# Side-chain recognition between a nanobody and a BrnT family toxin

The target is a BrnT family toxin from Gemmatimonadota.

Target sequence: MAILPDYFPDLEGFQWDAGNQAKNWDGHQVASGEIEQSFFNRPVIVAADRKHSRVEARHYLLGRSNEGRELTITFTIRGRLIRPIMARPMSRRERREYAQRKAVEAEGT

Starting nanobody, numbered sequentially along the chain: QVQLQESGGGLVQAGGSLRLSCAASGSIPGFNLMGWYRQAPGKQRELVAAILGAGAINYANSVKGRFTISRDNAANTVYLQMNSLKPEDTAVYYCNVLLIDLSKSNEDYWGQGTQVTVSS

Predicted complex (target, then binder):
Amino acid sequence: MAILPDYFPDLEGFQWDAGNQAKNWDGHQVASGEIEQSFFNRPVIVAADRKHSRVEARHYLLGRSNEGRELTITFTIRGRLIRPIMARPMSRRERREYAQRKAVEAEGT
Amino acid sequence: QVQLQESGGGLVQAGGSLRLSCAASGSIPGFNLMGWYRQAPGKQRELVAAILGAGAINYANSVKGRFTISRDNAANTVYLQMNSLKPEDTAVYYCNVLLIDLSKSNEDYWGQGTQVTVSS
Repeated sequence: MAILPDYFPDLEGFQWDAGNQAKNWDGHQVASGEIEQSFFNRPVIVAADRKHSRVEARHYLLGRSNEGRELTITFTIRGRLIRPIMARPMSRRERREYAQRKAVEAEGT
Repeated sequence: QVQLQESGGGLVQAGGSLRLSCAASGSIPGFNLMGWYRQAPGKQRELVAAILGAGAINYANSVKGRFTISRDNAANTVYLQMNSLKPEDTAVYYCNVLLIDLSKSNEDYWGQGTQVTVSS
């Protein structure tokens, strides 16, 4: 019986191809660089989307670009690469949650 | 649980160099983004450099060409070589490890911080 992994593999980078790069530009004007930056800036919040992950695991990231743009990124893992699926500005609820996290981290430093 | 031990900070003259080290103890499964962030008094904590596994690296624009991040995955240790230091690099430098367990919420682990002071 196959057991699905409970954790990410050791990741090494990002996967981009025609299937996901044009999709991320439509309607939201989020560059691939901004998506990648969001993983490296802090704070970051990552959660699994188990409702929609039956065939391939999907995840959400709340983060920000180097210029401060607050983004929600949906991604999956292909081998050792992060594959972004969609990126958009955070909703009002997501911004509130993110702001709370920023306040907690600023206070604890 | 992950514990982080930073070392290598101190006082240095402008133009000088320092090398920071951060050793992680405990289990670091899966998503293992490690890096360095800094905070000057009255300012927000900002990215300096971070590395995803053995691959992708991101530097703050203010440190590109002067700072180099590297990682020894076997020792769970990340390094920051800081060259051509400037007074504006003065800050507390924090090591960070981001762990994401697919069955749990993401967890950020932070070191205690190490002071870097660059005199003119």

Every structure and binding effect described here is a computational prediction, not a measurement.

## Trial 1: L102V

The binder's L102, in CDR3, rests against the target's D6, F8 and H59. With L102V, the binder is predicted to rank above the starting design.

V102 keeps the contact with F8 and exchanges the other two for A47 and A48, on a target strand. Valine is one carbon shorter than leucine and branches nearer the backbone, which may let the loop settle closer to these small, nonpolar residues. The variant becomes the running best.

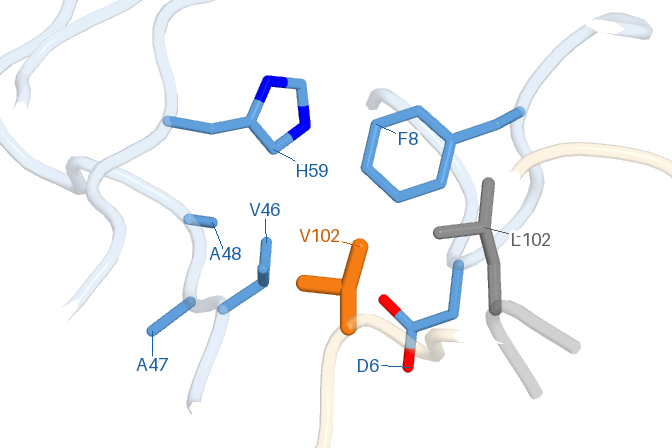
L102V, with the old binder laid onto the new pose, showing the old side chain in gray, the new one in orange and target residues including F8, A47, A48 and H59 in blue. In every panel, a dashed line is a polar contact in that particular model; some don't hold up in repeat predictions, and the text doesn't count them.

## Trial 2: D108N

Also in CDR3, the binder's D108 forms a salt bridge with the target's R42. The D108N variant, modelled with the target, appears to be a far weaker binder than the running best.

No reliable binding geometry emerges, so new contacts cannot be assigned. Asparagine is nearly the same size as aspartate but carries no charge, which suggests that pairing a negative charge with R42 helps anchor the interface. D108 stays.

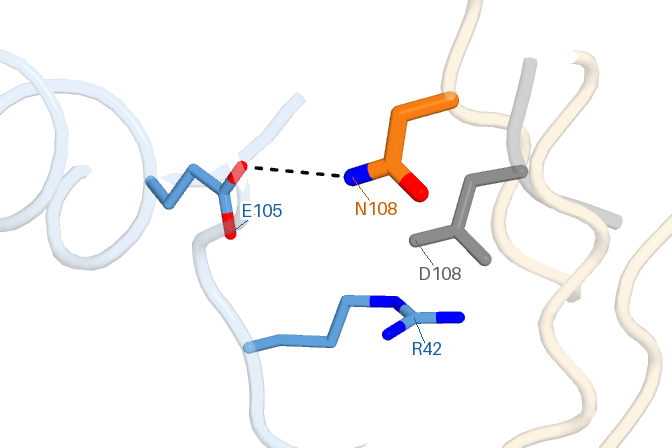
D108N, shown with the target's R42 and E105.

## Trial 3: L33F

The binder's L33, in CDR1, lies against F40 on a target helix. Between L33F and the running best, predicted binding is about even.

The larger ring reaches the target's F39 as well as F40, but the binder shifts. Its P29 and L99 now meet the target's Y7, and its R45 meets T109. Meanwhile its F31 leaves the target's L11, and its L52 leaves F14. The gains and losses plausibly cancel, and leucine is retained.

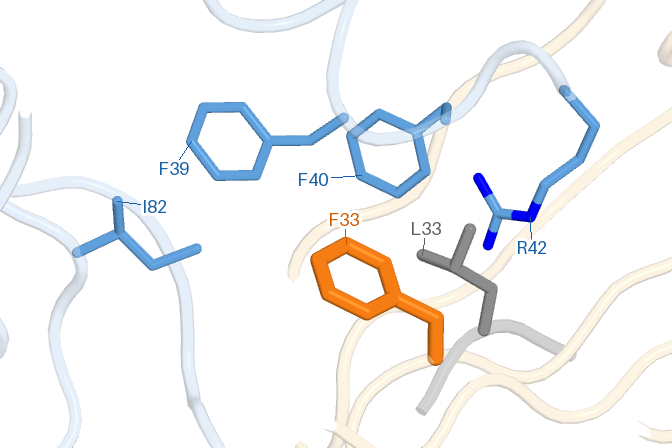
L33F, shown with the target's F39, F40, R42 and I82.

## Trial 4: N106I

The binder's N106, in CDR3, makes a hydrogen bond to the backbone of the target's V44. The N106I mutant is expected to bind less tightly than the running best.

Isoleucine touches the target's V46 and H59, and the pose moves, bringing the binder's I100 and V102 against the target's I77. A hydrocarbon side chain cannot replace the hydrogen bond, however. The polar link to the strand probably matters more than the added nonpolar contact, and N106 is kept.

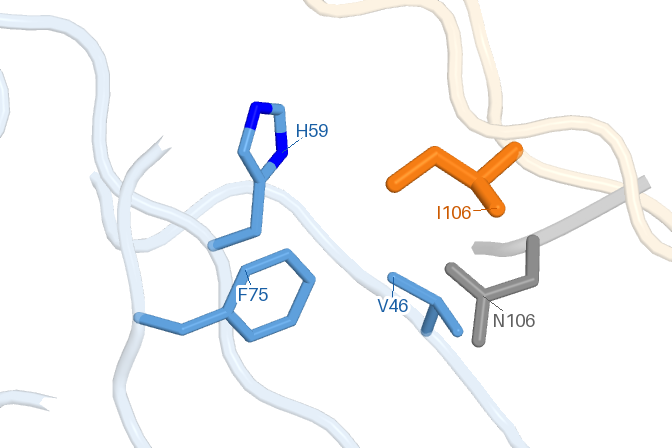
N106I, with the old binder laid onto the new pose, near the target's V46, H59 and F75.

## Trial 5: S103L

The binder's S103, in CDR3, has no consistent partner on the target at this stage. In terms of predicted binding, S103L leaves the binder on par with the running best.

Leucine reaches the target's D6, and elsewhere the binder's N58 meets the target's Q37. A charged aspartate offers leucine little nonpolar surface, which may be why the new contact brings no clear benefit. The substitution is not carried forward.

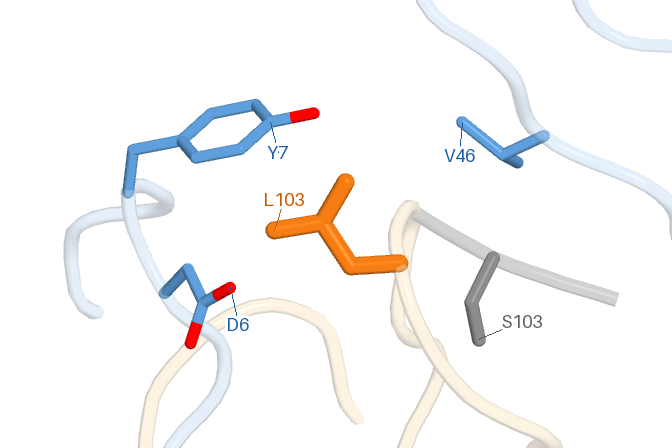
S103L, shown with the target's D6, Y7 and V46.

## Trial 6: G55S

In CDR2, the binder's G55 shares a main-chain hydrogen bond with the target's E12. With G55S, the model ranks the binder above the running best.

Serine makes the same bond and adds no new partner, so the contacts do not explain the gain. One possibility is that replacing a flexible glycine steadies the loop. S55 joins V102 in the running best.

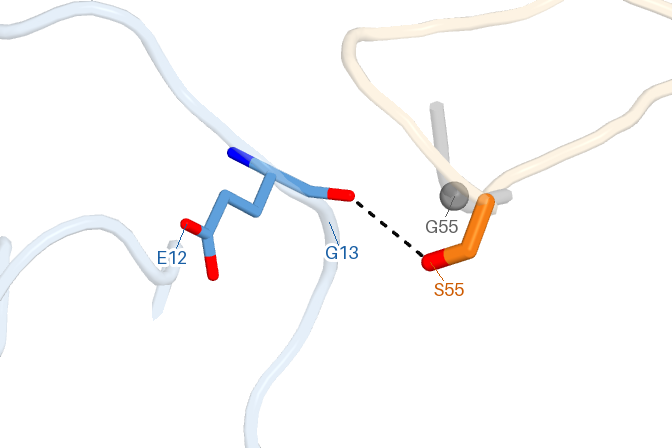
G55S, shown with the target's E12 and G13.

## Trial 7: P29A, I57T and D101Y

This trial changes one residue in each CDR. The binder's P29 only grazes the target's D10, its I57 grazes F40, and its D101 grazes D6 and V46. Modelled in the complex, the triple variant appears to bind more strongly than the running best.

The new side chains remain just as peripheral: A29 brushes D10, T57 brushes F40 and Y101 brushes only V46. These contacts offer no clear explanation. Removing a negative charge near the target's D6 could help, as could altered loop flexibility, but no substitution can be credited alone. All three enter the running best.

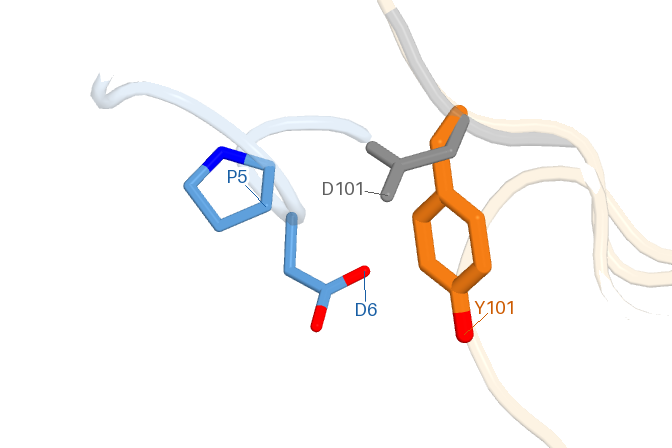
D101Y, shown with the target's P5 and D6.

## Trial 8: A54R

The binder's A54, in CDR2, makes only marginal contact with the target's E12. Comparing A54R with the running best, the binding prediction is roughly a tie.

Arginine could in principle pair with the glutamate, but it stays in glancing contact and forms no salt bridge. The binder's F31 gains the target's V46, while two hydrogen bonds disappear: one from the binder's Y59 backbone to the target's N66, and one from the binder's N61 to the target's E67. A nearby opposite charge seems insufficient without the geometry to engage it. A54 remains.

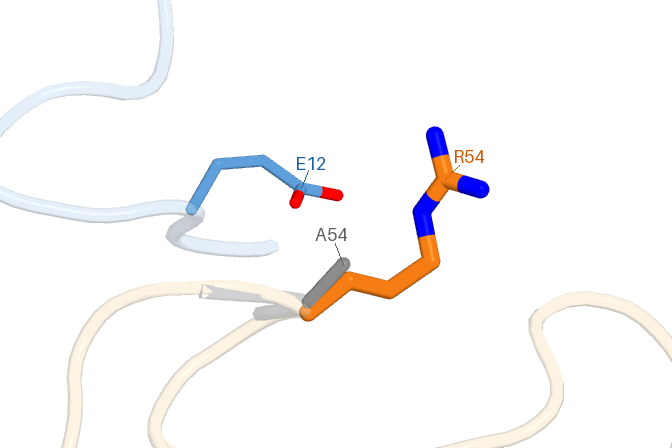
A54R, shown with the target's E12.

## Trial 9: F31I

The binder's F31, in CDR1, sits among the target's F8, L11 and F39. The F31I mutant is predicted to hold the target less firmly than the running best.

Isoleucine retains F8 and L11 but no longer reaches F39. Its neighbours rearrange: the binder's G30 moves its main-chain bond from the target's L11 to F8, and the binder's L52 trades L11 for I82. The binder's A54 gains a main-chain bond to the target's E12, while the Y59 link to N66 is lost. Nonpolar character alone seems inadequate here, probably because it takes the length and flat face of a ring to span all three partners. F31 is kept.

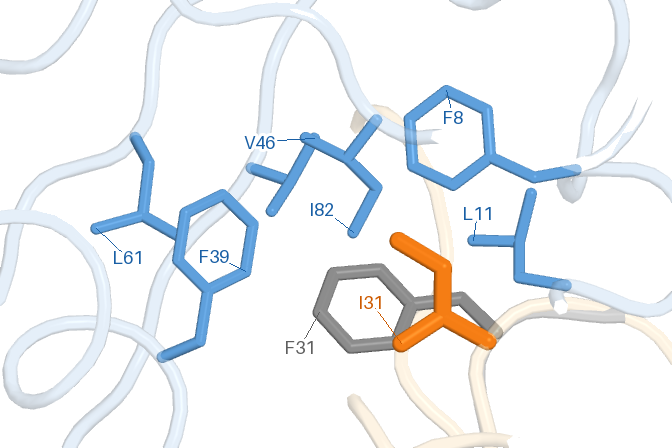
F31I, shown with target residues including F8, L11 and F39.

## Trial 10: G30Y

The binder's G30, in CDR1, uses its backbone to hydrogen-bond with the target's D10 and with the main chain of L11. For binding, G30Y is computed to make the design far inferior to the running best.

Tyrosine leans on the target's F8, and both hydrogen bonds vanish. The binder's L52 also loses the target's L11, and the links to N66 and E67 break. New contacts from the binder's F31 to the target's I82, and from L52 to F39, evidently do not compensate. Glycine likely permits a close backbone approach, or a loop shape, that a bulky side chain prevents. G30 stays.

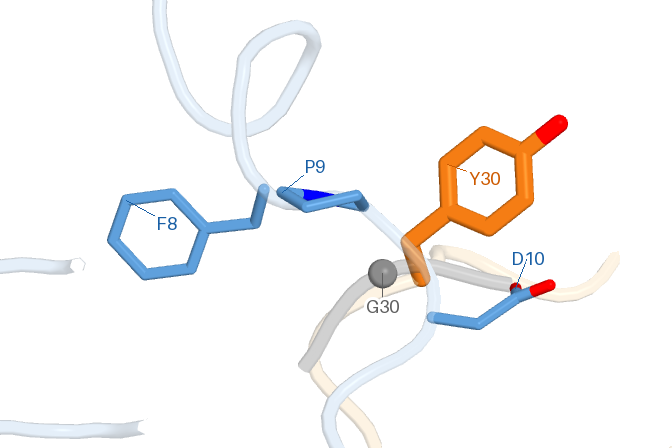
G30Y, shown with the target's F8, P9 and D10.

## Trial 11: L52K, A56V and S103T

In CDR2, the binder's L52 contacts the target's L11, F14 and F40, and its A56 touches F14. In CDR3, its S103 by now shares a main-chain hydrogen bond with the target's V46. With L52K, A56V and S103T together, the binder is predicted to rank far below the running best.

The model finds no dependable placement for this variant. Putting a charged lysine among three nonpolar residues is a plausible cause, but the added branches at positions 56 and 103 could also interfere. Their effects cannot be separated, and none is adopted.

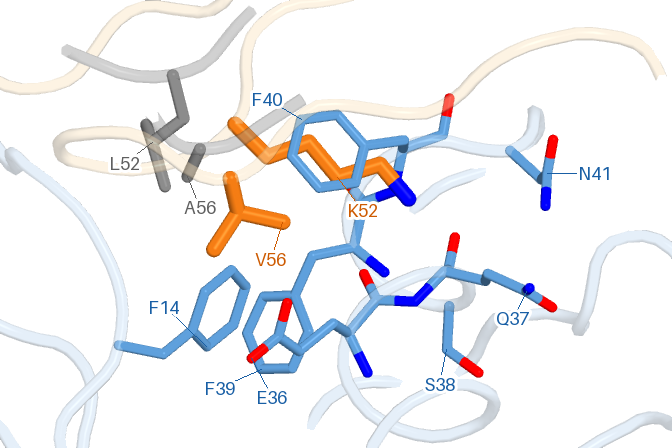
L52K and A56V, with the variant laid onto the earlier design's pose, near target residues including F14, F39 and F40.

## Trial 12: A29R, F31L and A56L

The binder's A29 skims the target's D10, its F31 engages F8, L11 and F39, and its A56 rests on F14. In the modelled complex, the variant carrying A29R, F31L and A56L appears to be a much weaker binder than the running best.

R29 only skims the target's Y7 and D10, L31 keeps F8 alone, and L56 spreads across E12, G13 and F14. The binder's G30 loses both backbone hydrogen bonds, and its A50 loses the target's F40. Removing the ring at position 31 may contribute, as F31I suggests, though the other substitutions could share responsibility. The running best is unchanged.

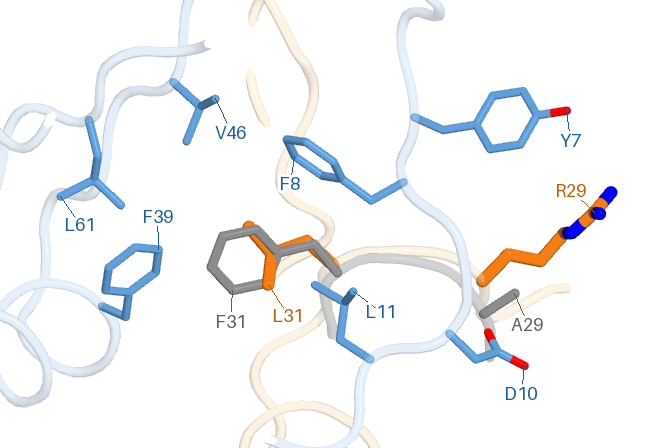
F31L and A29R, shown with target residues including Y7, F8, D10, L11 and F39.

## Trial 13: N58Y

The binder's N58, in CDR2, touches the target's F40 and hydrogen-bonds to N66. Between N58Y and the running best, the predicted advantage in binding goes to the running best.

Tyrosine preserves both interactions and also lies against N66, but the neighbouring bonds from the binder's Y59 and N61 to the target's N66 and E67 are lost. The ring may crowd this edge of the interface. A54R loses the same bonds without a clear penalty, however, so their loss is at most a partial explanation. N58 is retained.

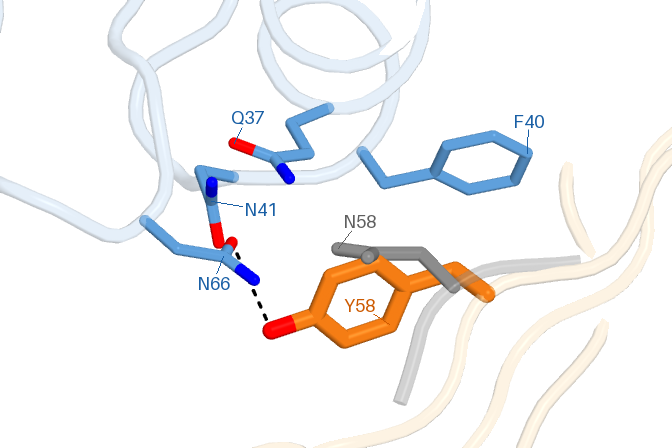
N58Y, shown with the target's Q37, F40, N41 and N66.

## Trial 14: L52N

This trial changes only the binder's L52, which bridges the target's L11, F14 and F40. The L52N mutant is expected to bind far less tightly than the running best.

Asparagine keeps only F40. Although the binder's A54 gains the target's E12, other contacts fall away: binder G30 with target L11, binder Y37 with target R42, and binder A50 with target F40. Asparagine resembles leucine in shape, but its amide needs hydrogen-bond partners that these nonpolar side chains cannot supply. That mismatch probably unsettles the wider interface, and L52 stays.

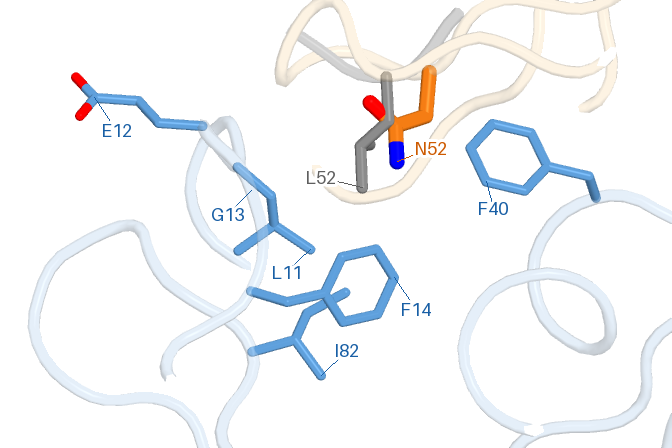
L52N, shown with target residues including L11, F14 and F40.

## Trial 15: G30S

Serine now replaces the binder's G30, whose backbone bonds to the target's D10 and L11. In terms of predicted binding, G30S makes the binder inferior to the running best.

S30 hydrogen-bonds to the backbone of the target's F8 and P9 and touches P9 and D10. The original two bonds are gone, as are the links to N66 and E67. The penalty is smaller than with tyrosine, perhaps because serine is compact and forms substitute bonds. Both results suggest that the loop fits best with no side chain here, and glycine is kept.

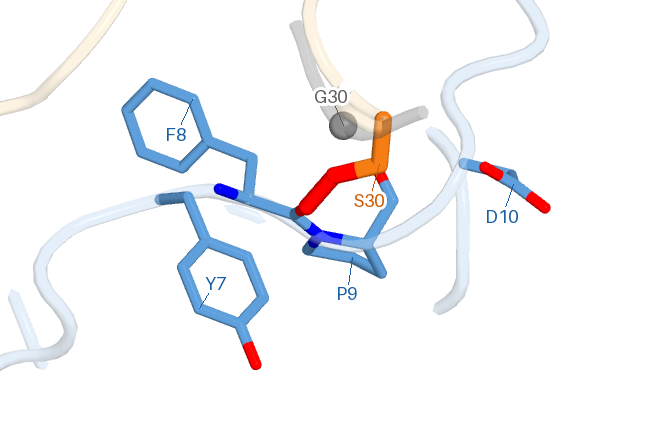
G30S, shown with the target's Y7, F8, P9 and D10.

## Trial 16: L52A

Alanine shortens the binder's L52, the side chain that meets the target's L11, F14 and F40. With L52A, the binder is predicted to rank below the running best.

A52 reaches only F40. The binder's G30 loses its bond to the target's L11, while its F31 gains I82. Alanine gives up the same two partners as asparagine, yet costs less. A reasonable inference is that leaving this nonpolar site underfilled is unfavorable, and placing a polar group in it is more so. Leucine is retained.

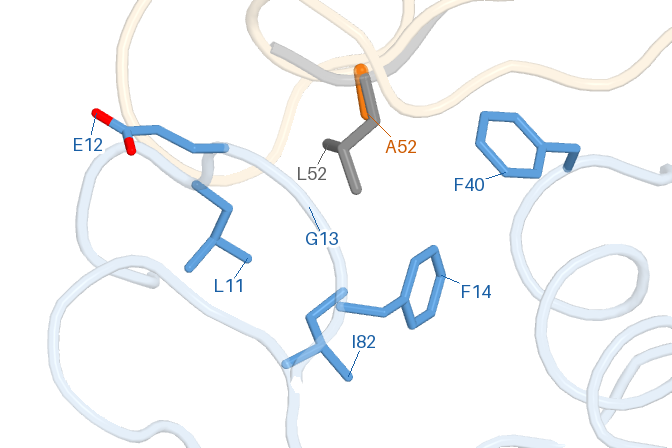
L52A, shown with target residues including L11, F14, F40 and I82.

## The resulting design

The best design overall comes from trial 7 and carries P29A, G55S, I57T, D101Y and L102V. It is predicted to bind far better than the starting nanobody, and its interface is modelled with confidence.

Final sequence: QVQLQESGGGLVQAGGSLRLSCAASGSIAGFNLMGWYRQAPGKQRELVAAILGASATNYANSVKGRFTISRDNAANTVYLQMNSLKPEDTAVYYCNVLLIYVSKSNEDYWGQGTQVTVSS

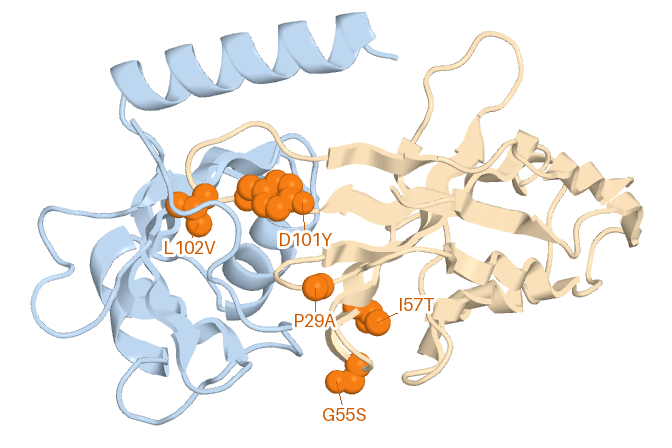
The whole final complex, with the target in pale blue, the binder in pale orange and the side chains that differ from the start as orange spheres.

## What this target wants from a binder

The predictions favor well-fitted nonpolar side chains against the target's F8, L11, F14, F39 and F40. On the binder, that means an aromatic ring at position 31 and leucine at 52, with either leucine or phenylalanine tolerated at 33. Beside them, glycine at 30 allows backbone bonds to the target's D10 and L11.

Along the target strand from V44 to A48, the models favor a compact valine at binder position 102 and a hydrogen-bonding asparagine at 106. The target's R42, surrounded by the binder's Y37, N96, L98 and W110, calls for a negative charge at 108. Serine at 55 and the combination of A29, T57 and Y101 are also favored, for reasons the contacts leave open.

The predictions argue against neutralizing D108, shrinking F31, making L52 smaller or polar, adding a side chain at 30, placing a bulky ring at 58, or trading the hydrogen bond at 106 for nonpolar contact. Larger side chains at 33, 54 and 103 bring no predicted gain. For this target, the models favor preserving the fit of the central residues over simply adding contacts.